Client: What surface does the binder cover on my target, ribose 5-phosphate isomerase B/allose 6-phosphate isomerase from Bacillota? The binder is an 80-residue miniprotein.

Target: MTIGLASDHRGYKAKKFLKDSLYKYDVIDYGTDTENSVDFPIYAKKLGTAIQNGEVDLGIAICGTGIGMSITLNKMKGVYCAKVSNESEAILCKAHNDANCIAMSEELDEDLMLDIVDKFINTPFTNVSKYIRRNDMIKELEK

Starting binder: MSEKKLERKMRRQRRLFKAIRESVEEVREEVKESGMDPEEAKKIDKELDKFLRVVKRMIREELEKYLSPEELEKFMKELE

A model of the two together, with the target as the first chain:
Amino acid sequence: MTIGLASDHRGYKAKKFLKDSLYKYDVIDYGTDTENSVDFPIYAKKLGTAIQNGEVDLGIAICGTGIGMSITLNKMKGVYCAKVSNESEAILCKAHNDANCIAMSEELDEDLMLDIVDKFINTPFTNVSKYIRRNDMIKELEK
Amino acid sequence: MSEKKLERKMRRQRRLFKAIRESVEEVREEVKESGMDPEEAKKIDKELDKFLRVVKRMIREELEKYLSPEELEKFMKELE
Repeated sequence: MTIGLASDHRGYKAKKFLKDSLYKYDVIDYGTDTENSVDFPIYAKKLGTAIQNGEVDLGIAICGTGIGMSITLNKMKGVYCAKVSNESEAILCKAHNDANCIAMSEELDEDLMLDIVDKFINTPFTNVSKYIRRNDMIKELEK
Repeated sequence: MSEKKLERKMRRQRRLFKAIRESVEEVREEVKESGMDPEEAKKIDKELDKFLRVVKRMIREELEKYLSPEELEKFMKELE
């Protein structure tokens, strides 16, 4: 399984922590590579493109609040990003919506952030007919 | 890990499982009210049971890093 990471300057340190902690996976870091101010949509787009092209199976984006990353990523066809702040949201975005990306605030505690990421990676989609139907309706919006 | 941080993590796992179980029960209630074909309803119930087992397994695997087998079994029983 290949995991893509992206951040702006605010999320840089949190992204490096995750990269080091996820040594068991193939991890690709799409930037930023600086703590100097950058425009987060640049890095959201790199991550979203990697998801679209199948270069990564799942994406994890980090900025100040996670909100801008999630908005940008969700503009990209085939990218279904949940902004998450707890383990329940990480589980449910996979189980209910088959999200292929999450976005988080850099302000989350490191232990919680790692628990969120672990639950996101390891929760399968729940094959319930209403979830499938509703997710198909979301995909129809992209046509 | 400090005892305080571990206690916080354990409390977080209890809250997590409660929230997930409540989500599952909401789905079971919706299925009962839907008038859905009984065979499809049975298939959904099996998927929900599998989901709960996955979540429980993830919680166990996380806590076994920090708890003795005896402490872990006590926690997992109290989780229910």

Consultant: It covers a mostly helical surface with a hydrophobic patch at I91, L92 and A95, flanked by acidic E87, D111 and D115. A loop from T123 to V128 leads on to K130 and Y131. Two binder helices lie across this surface. All the structures and binding outcomes we discuss are computed, and none is measured.

Residues we mention up to number 80 are the binder's, and higher numbers are the target's. Each variant is built on and compared with the baseline, the best design so far.

Client: What happens with R12K and F51I?

Consultant: Predicted affinity is much lower. R12, in helix 1, forms salt bridges with E87, D111 and D115 and rests against L112, whereas lysine holds no stable contact. Arginine's broad charged group probably spans the acids better. In helix 2, F51 lies against I91 and A95, while isoleucine trades I91 for P124. Either change could contribute.

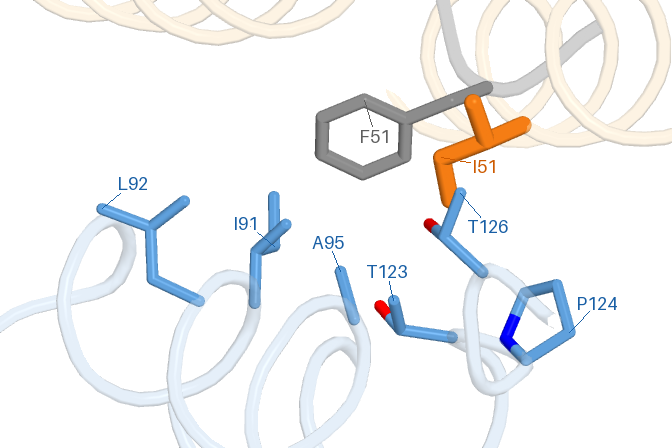
F51I near target I91, A95 and P124, with the old side chain gray, the new one orange and target residues blue. Only one of the repeated predictions is pictured each time, with dashes for its possible hydrogen bonds; the text goes by what most predictions agree on, which may be fewer bonds.

Client: And L16Q with E47S?

Consultant: The modelled interface deteriorates sharply. Glutamine at 16, in helix 1, keeps leucine's contacts with E87, S88 and I91, but placing a polar amide against I91 may be costly. In helix 2, serine gives up E47's contact with N127 and merely grazes T126.

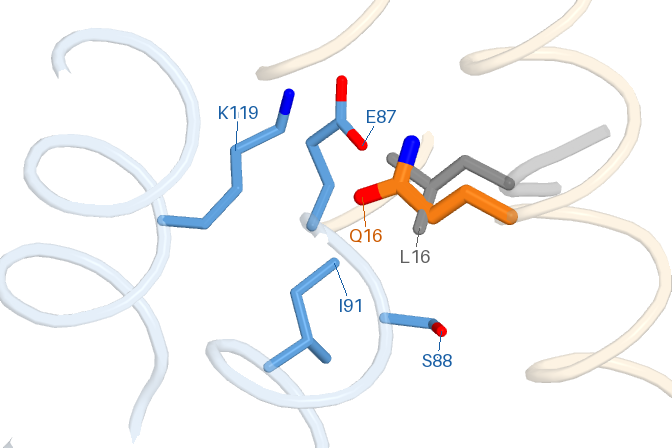
L16Q beside target E87, S88 and I91.

Client: How about E40W and L48F, both in helix 2?

Consultant: That variant scores below the baseline. E40 hydrogen-bonds to S129, and tryptophan finds no lasting partner. Phenylalanine at 48 settles against T126 and V128, where leucine only brushes V128, but the extra packing apparently does not compensate.

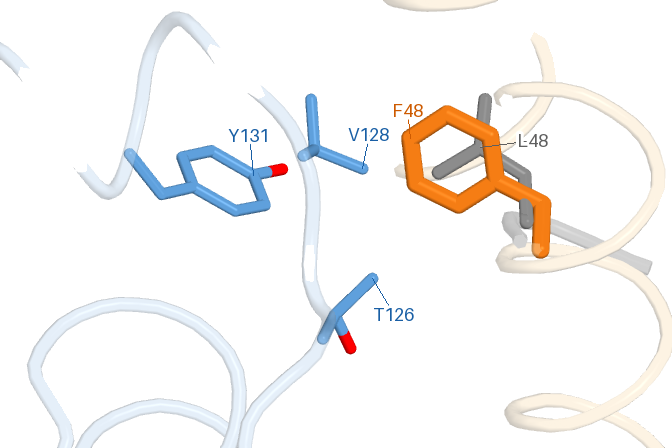
L48F with target T126, V128 and Y131.

Client: What do M1R, S23F and M58W do?

Consultant: They make a far poorer predicted binder, with no reliable placement on the target. In the baseline, M1 at the chain's tip grazes D111, S23 in helix 1 grazes L92 and H96, and M58 in helix 2 nestles against I91, K119 and N122. The large rings may not fit, but there are no trustworthy new contacts to check.

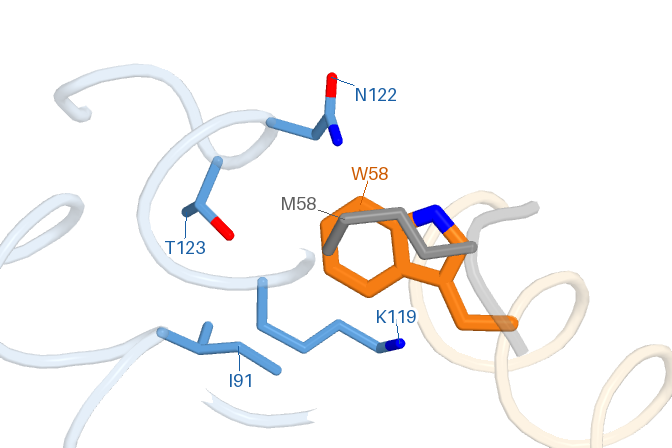
M58W among target I91, K119 and N122.

Client: What about V27D, F51H and E62R?

Consultant: Predicted affinity is about the same, so the baseline stays. V27, in helix 1, simply leans on K130, while aspartate forms a salt bridge with it and hydrogen-bonds to Y131. At 62, in helix 2, arginine replaces an acid close to D111, D115 and D118, pairing with D115 and lying against D118. Histidine at 51, however, loosens the packing on I91 and A95. Gains and losses may cancel.

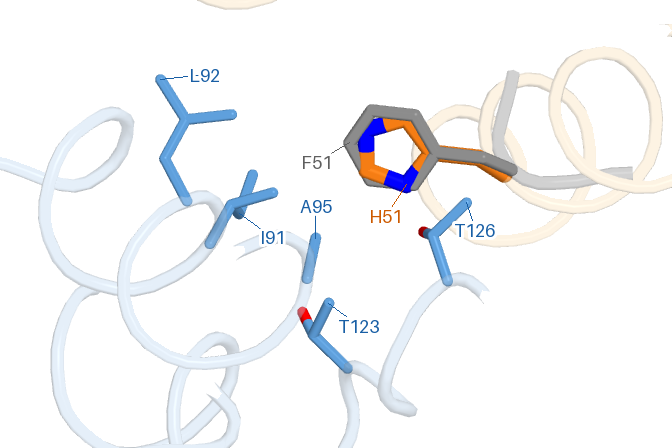
F51H near target I91, A95, T123 and T126.

Client: Suppose we take Q13W with M58S.

Consultant: It comes out far behind in the prediction, and its position on the target is uncertain. Tryptophan replaces Q13, a helix 1 residue that hydrogen-bonds to E87, and serine is probably too short to fill M58's place. Either could unseat the binder.

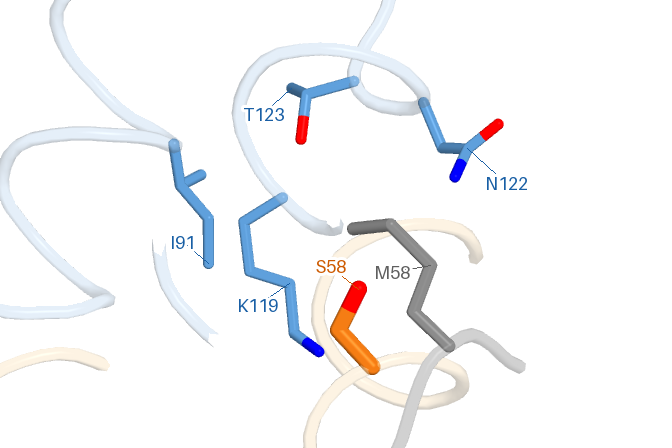
M58S with target I91, K119 and N122.

Client: And M36S with M58D?

Consultant: This scores far below the baseline, again without a dependable bound arrangement. M36 sits in a loop with no persistent target contact, so suspicion falls on position 58. Aspartate there would put a short, charged group where methionine meets hydrophobic I91.

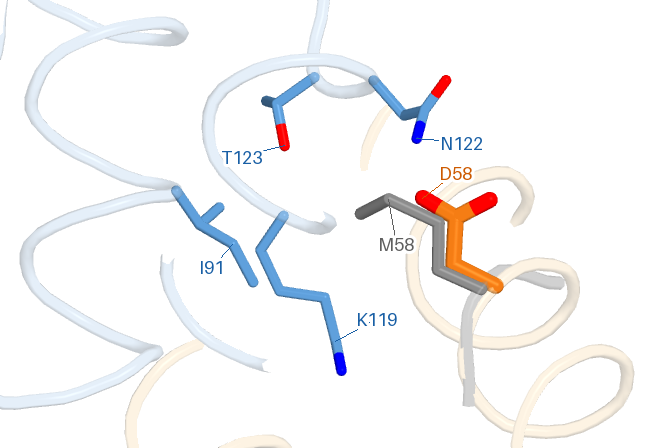
M58D laid onto the baseline's pose, near target I91, K119 and N122.

Client: How do S23H, V27D and M58I fare?

Consultant: They come out level in the prediction and are not kept. Histidine at 23 turns a light touch into packing against L92, and D27 again engages K130 and Y131. Isoleucine at 58 loses I91 but retains K119 and N122. Alongside the tryptophan, serine and aspartate variants, this suggests that 58 suits a medium-sized aliphatic side chain.

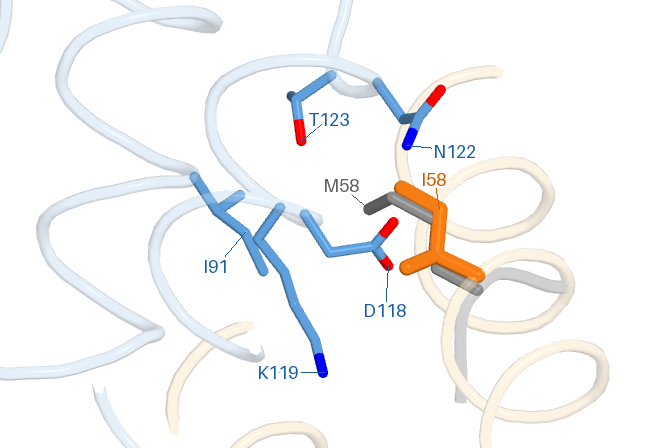
M58I beside target I91, K119 and N122.

Client: What is the effect of E47R and V55A?

Consultant: Predicted affinity is lower. Arginine keeps E47's contact with N127 and adds a hydrogen bond to its backbone. But alanine at 55, in helix 2, loses valine's hold on I91, and R12 lets go of D111, L112 and D115. Those losses plausibly outweigh the gains, which include new hydrogen bonds from Q13 and S23.

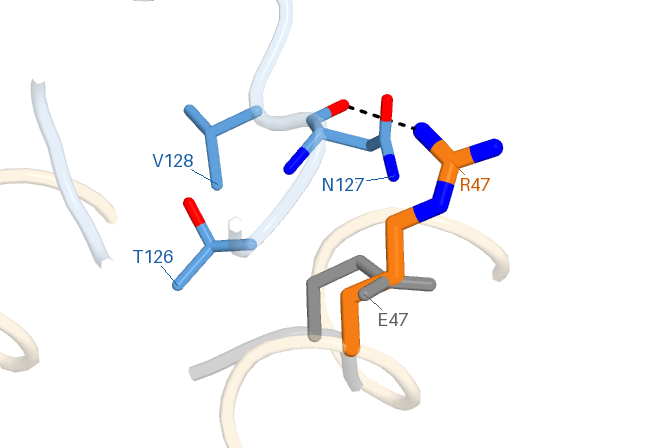
E47R by target T126, N127 and V128.

Client: What about Q13E, F51Y and E62D?

Consultant: The modelled interface deteriorates badly. E13 and D62 both pair with K119, but both sit near D115, and E13, which replaces a hydrogen bond to E87, now faces it with like charge. K9 and R12 also lose their salt bridges to D111. Tyrosine preserves F51's contacts and adds T126, so crowded negative charge is the likelier cause.

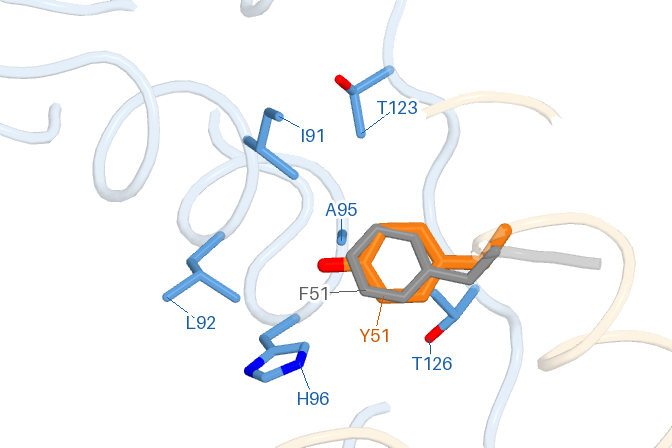
F51Y with target I91, A95 and T126.

Client: And A19M, V27S and F51L?

Consultant: Predicted affinity is essentially unchanged, and so is the baseline. Methionine at 19, in helix 1, lies against S88, which alanine hardly reaches. Serine at 27 swaps packing against K130 for a hydrogen bond to it. Leucine at 51 keeps A95 but loses I91. In this company, an aromatic ring at 51 appears dispensable.

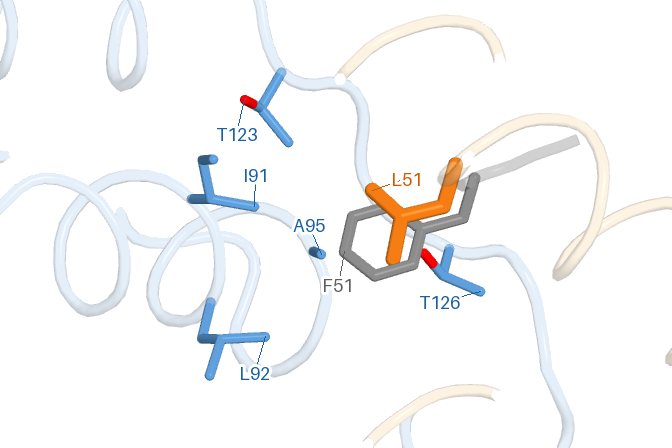
F51L near target I91, L92 and A95.

Client: What if V27D, E47R and F51H are combined?

Consultant: That is a better predicted binder, and it becomes the baseline with all three changes. D27 replaces valine's nonpolar contact with a salt bridge to K130, and both hydrogen-bonds to Y131 and rests on it. R47 adds its bond to the N127 backbone. H51 moves from I91 and A95 to T126.

Together they seem to secure the target's loop and the helix after it. V27D and F51H only break even when paired with E62R, which hints that R47 helps, though no change is isolated.

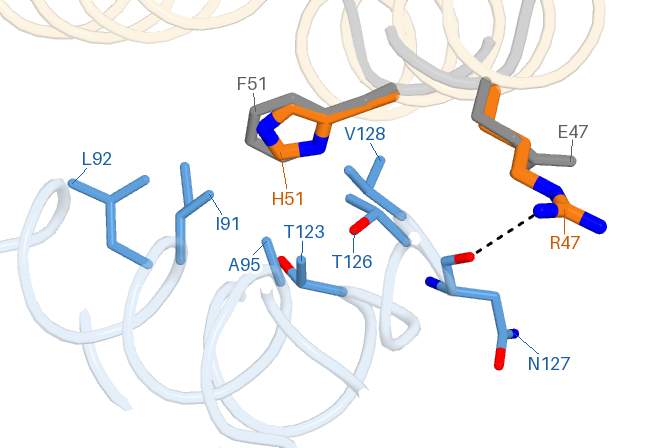
F51H and E47R with target A95, T126, N127 and V128.

Client: From there, what do R28M, E33T and E62R give?

Consultant: The variant scores below the new baseline. R62 exchanges glutamate's repulsion from the acids for a salt bridge with D115 and contact with D118, but it sits near positive K119. Positions 28 and 33, in helix 1, make no sustained target contact before or after. They might affect the binder's own fold, but the contacts leave the cause unsettled.

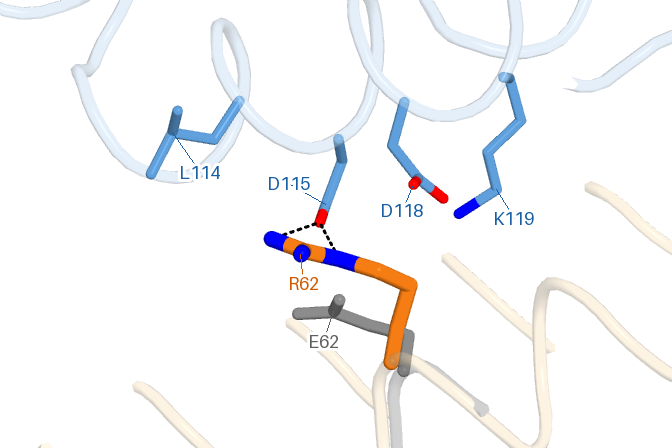
E62R beside target D115, D118 and K119.

Client: And E62R with V24A?

Consultant: It comes out behind in the prediction. R62 again meets D115 and D118, and neither valine nor alanine at 24, in helix 1, holds onto the target. The contacts do not explain the drop, though a smaller side chain could weaken packing within the binder.

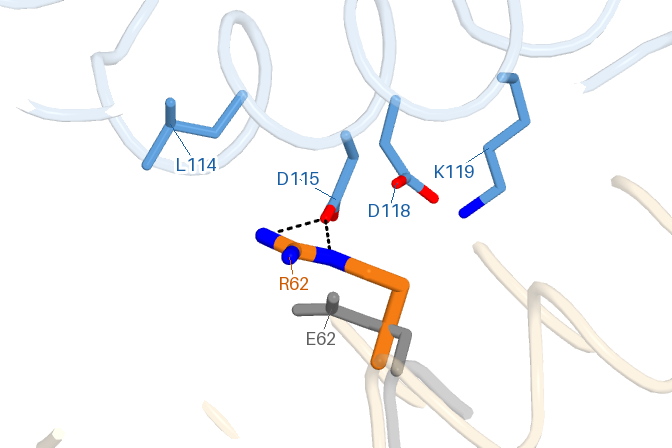
E62R with target L114, D115 and D118.

Client: How do L16A and I44T compare?

Consultant: The modelled interface improves, and both changes join the baseline. Alanine gives up leucine's contact with I91 and only skims E87 and S88. Threonine at 44, in helix 2, meets V128 as isoleucine does. Nearby, R12 now also rests against E87, I20 reaches S88, and Q13 switches its hydrogen bond from E87 to D115. Less bulk at 16 may let helix 1 seat better, although T44 could share the credit.

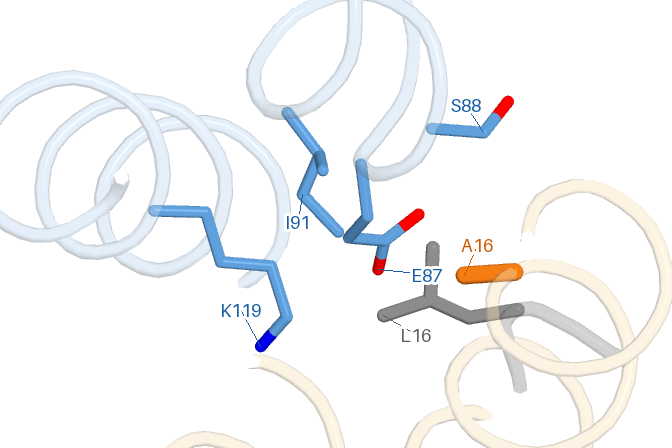
L16A near target E87, S88 and I91.

Client: What happens with A16W and S23E?

Consultant: Predicted affinity is far lower. Tryptophan spreads across E87, S88, I91 and K119, much more than alanine touches, yet Q13 loses its hydrogen bonds to D115 and K119. The ring may crowd it out. At 23, glutamate replaces serine's hydrogen bond to H96 in this baseline with a charge against hydrophobic L92, which may also hurt.

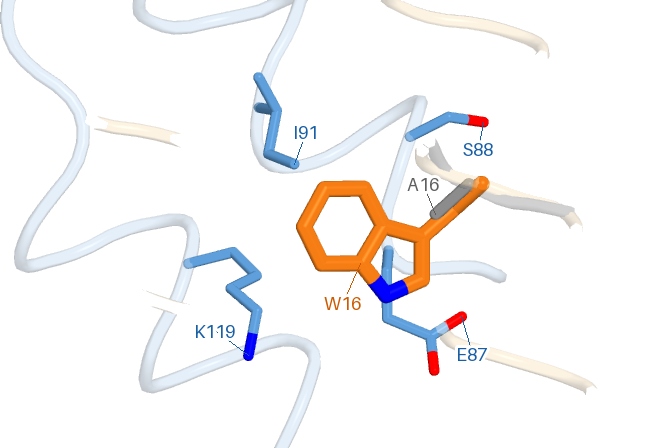
A16W among target E87, S88, I91 and K119.

Client: What about V54N with E62R?

Consultant: It scores on a par with the baseline, which stands. V54, in helix 2, only brushes N122 and P124 here, while asparagine hydrogen-bonds to the N122 backbone. R62 again turns repulsion into a salt bridge with D115. These exposed polar groups may gain little over their interactions with water.

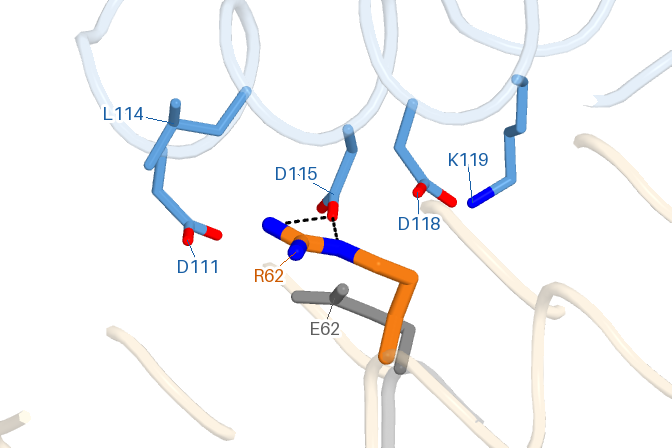
E62R near target D111, D115 and D118.

Client: And I20V with E62R?

Consultant: The modelled interface neither improves nor deteriorates appreciably, so neither change is kept. I20, in helix 1, covers S88, I91 and L92, while the shorter valine keeps only I91. A16 moves into contact with E87 and S88, and R62 pairs with D115, perhaps offsetting that loss.

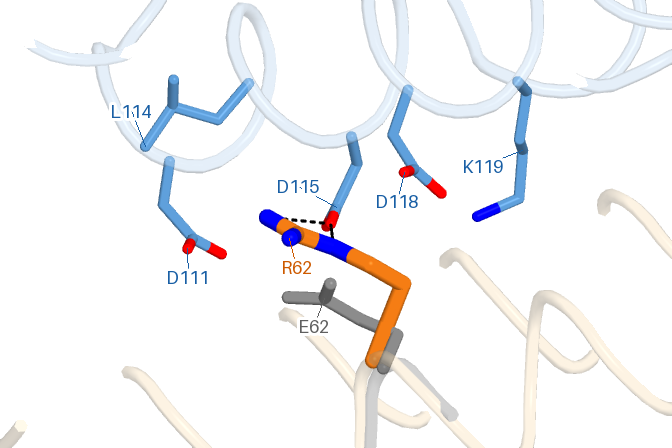
E62R alongside target D115, D118 and K119.

Client: Which design is best overall?

Consultant: The one carrying L16A, V27D, I44T, E47R and F51H. It is a better predicted binder than the start, with a confidently modelled interface.

Final binder: MSEKKLERKMRRQRRAFKAIRESVEEDREEVKESGMDPEEAKKTDKRLDKHLRVVKRMIREELEKYLSPEELEKFMKELE

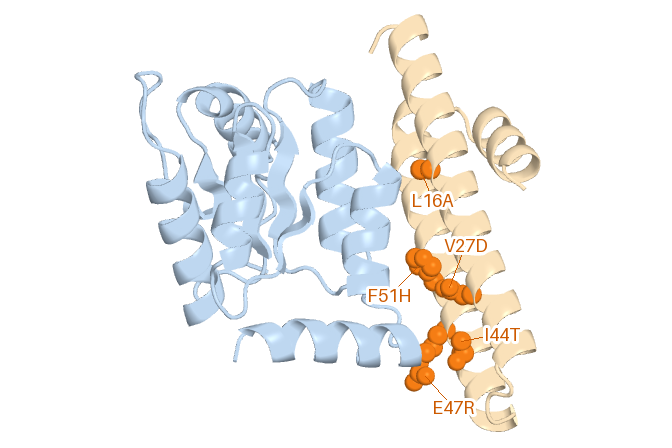
The whole final complex, with the target pale blue, the binder pale orange and side chains that differ from the start as orange spheres.

Client: So what does this target want from a binder?

Consultant: Since the changes come in groups, advice on any one position is inference. At the acidic patch of E87, D111 and D115, the predictions favor arginine at 12, supported by K9 and a neutral hydrogen-bonding Q13. In the middle, they favor aliphatic side chains at 20 and 55 against I91, a medium-sized aliphatic one at 58 against K119 and N122, and small residues at 16 and 23. Along the loop and beyond, they favor T44 on V128, R47 on N127, H51 on T126, and acids at 27 and 30 facing K130.

They disfavor lysine at 12, an acid or large ring at 13, glutamine or tryptophan at 16, alanine at 55, and bulky, tiny or acidic residues at 58. Added contacts are no guarantee of a gain: arginine at 62 consistently pairs with D115, yet no variant carrying it comes out ahead in the prediction.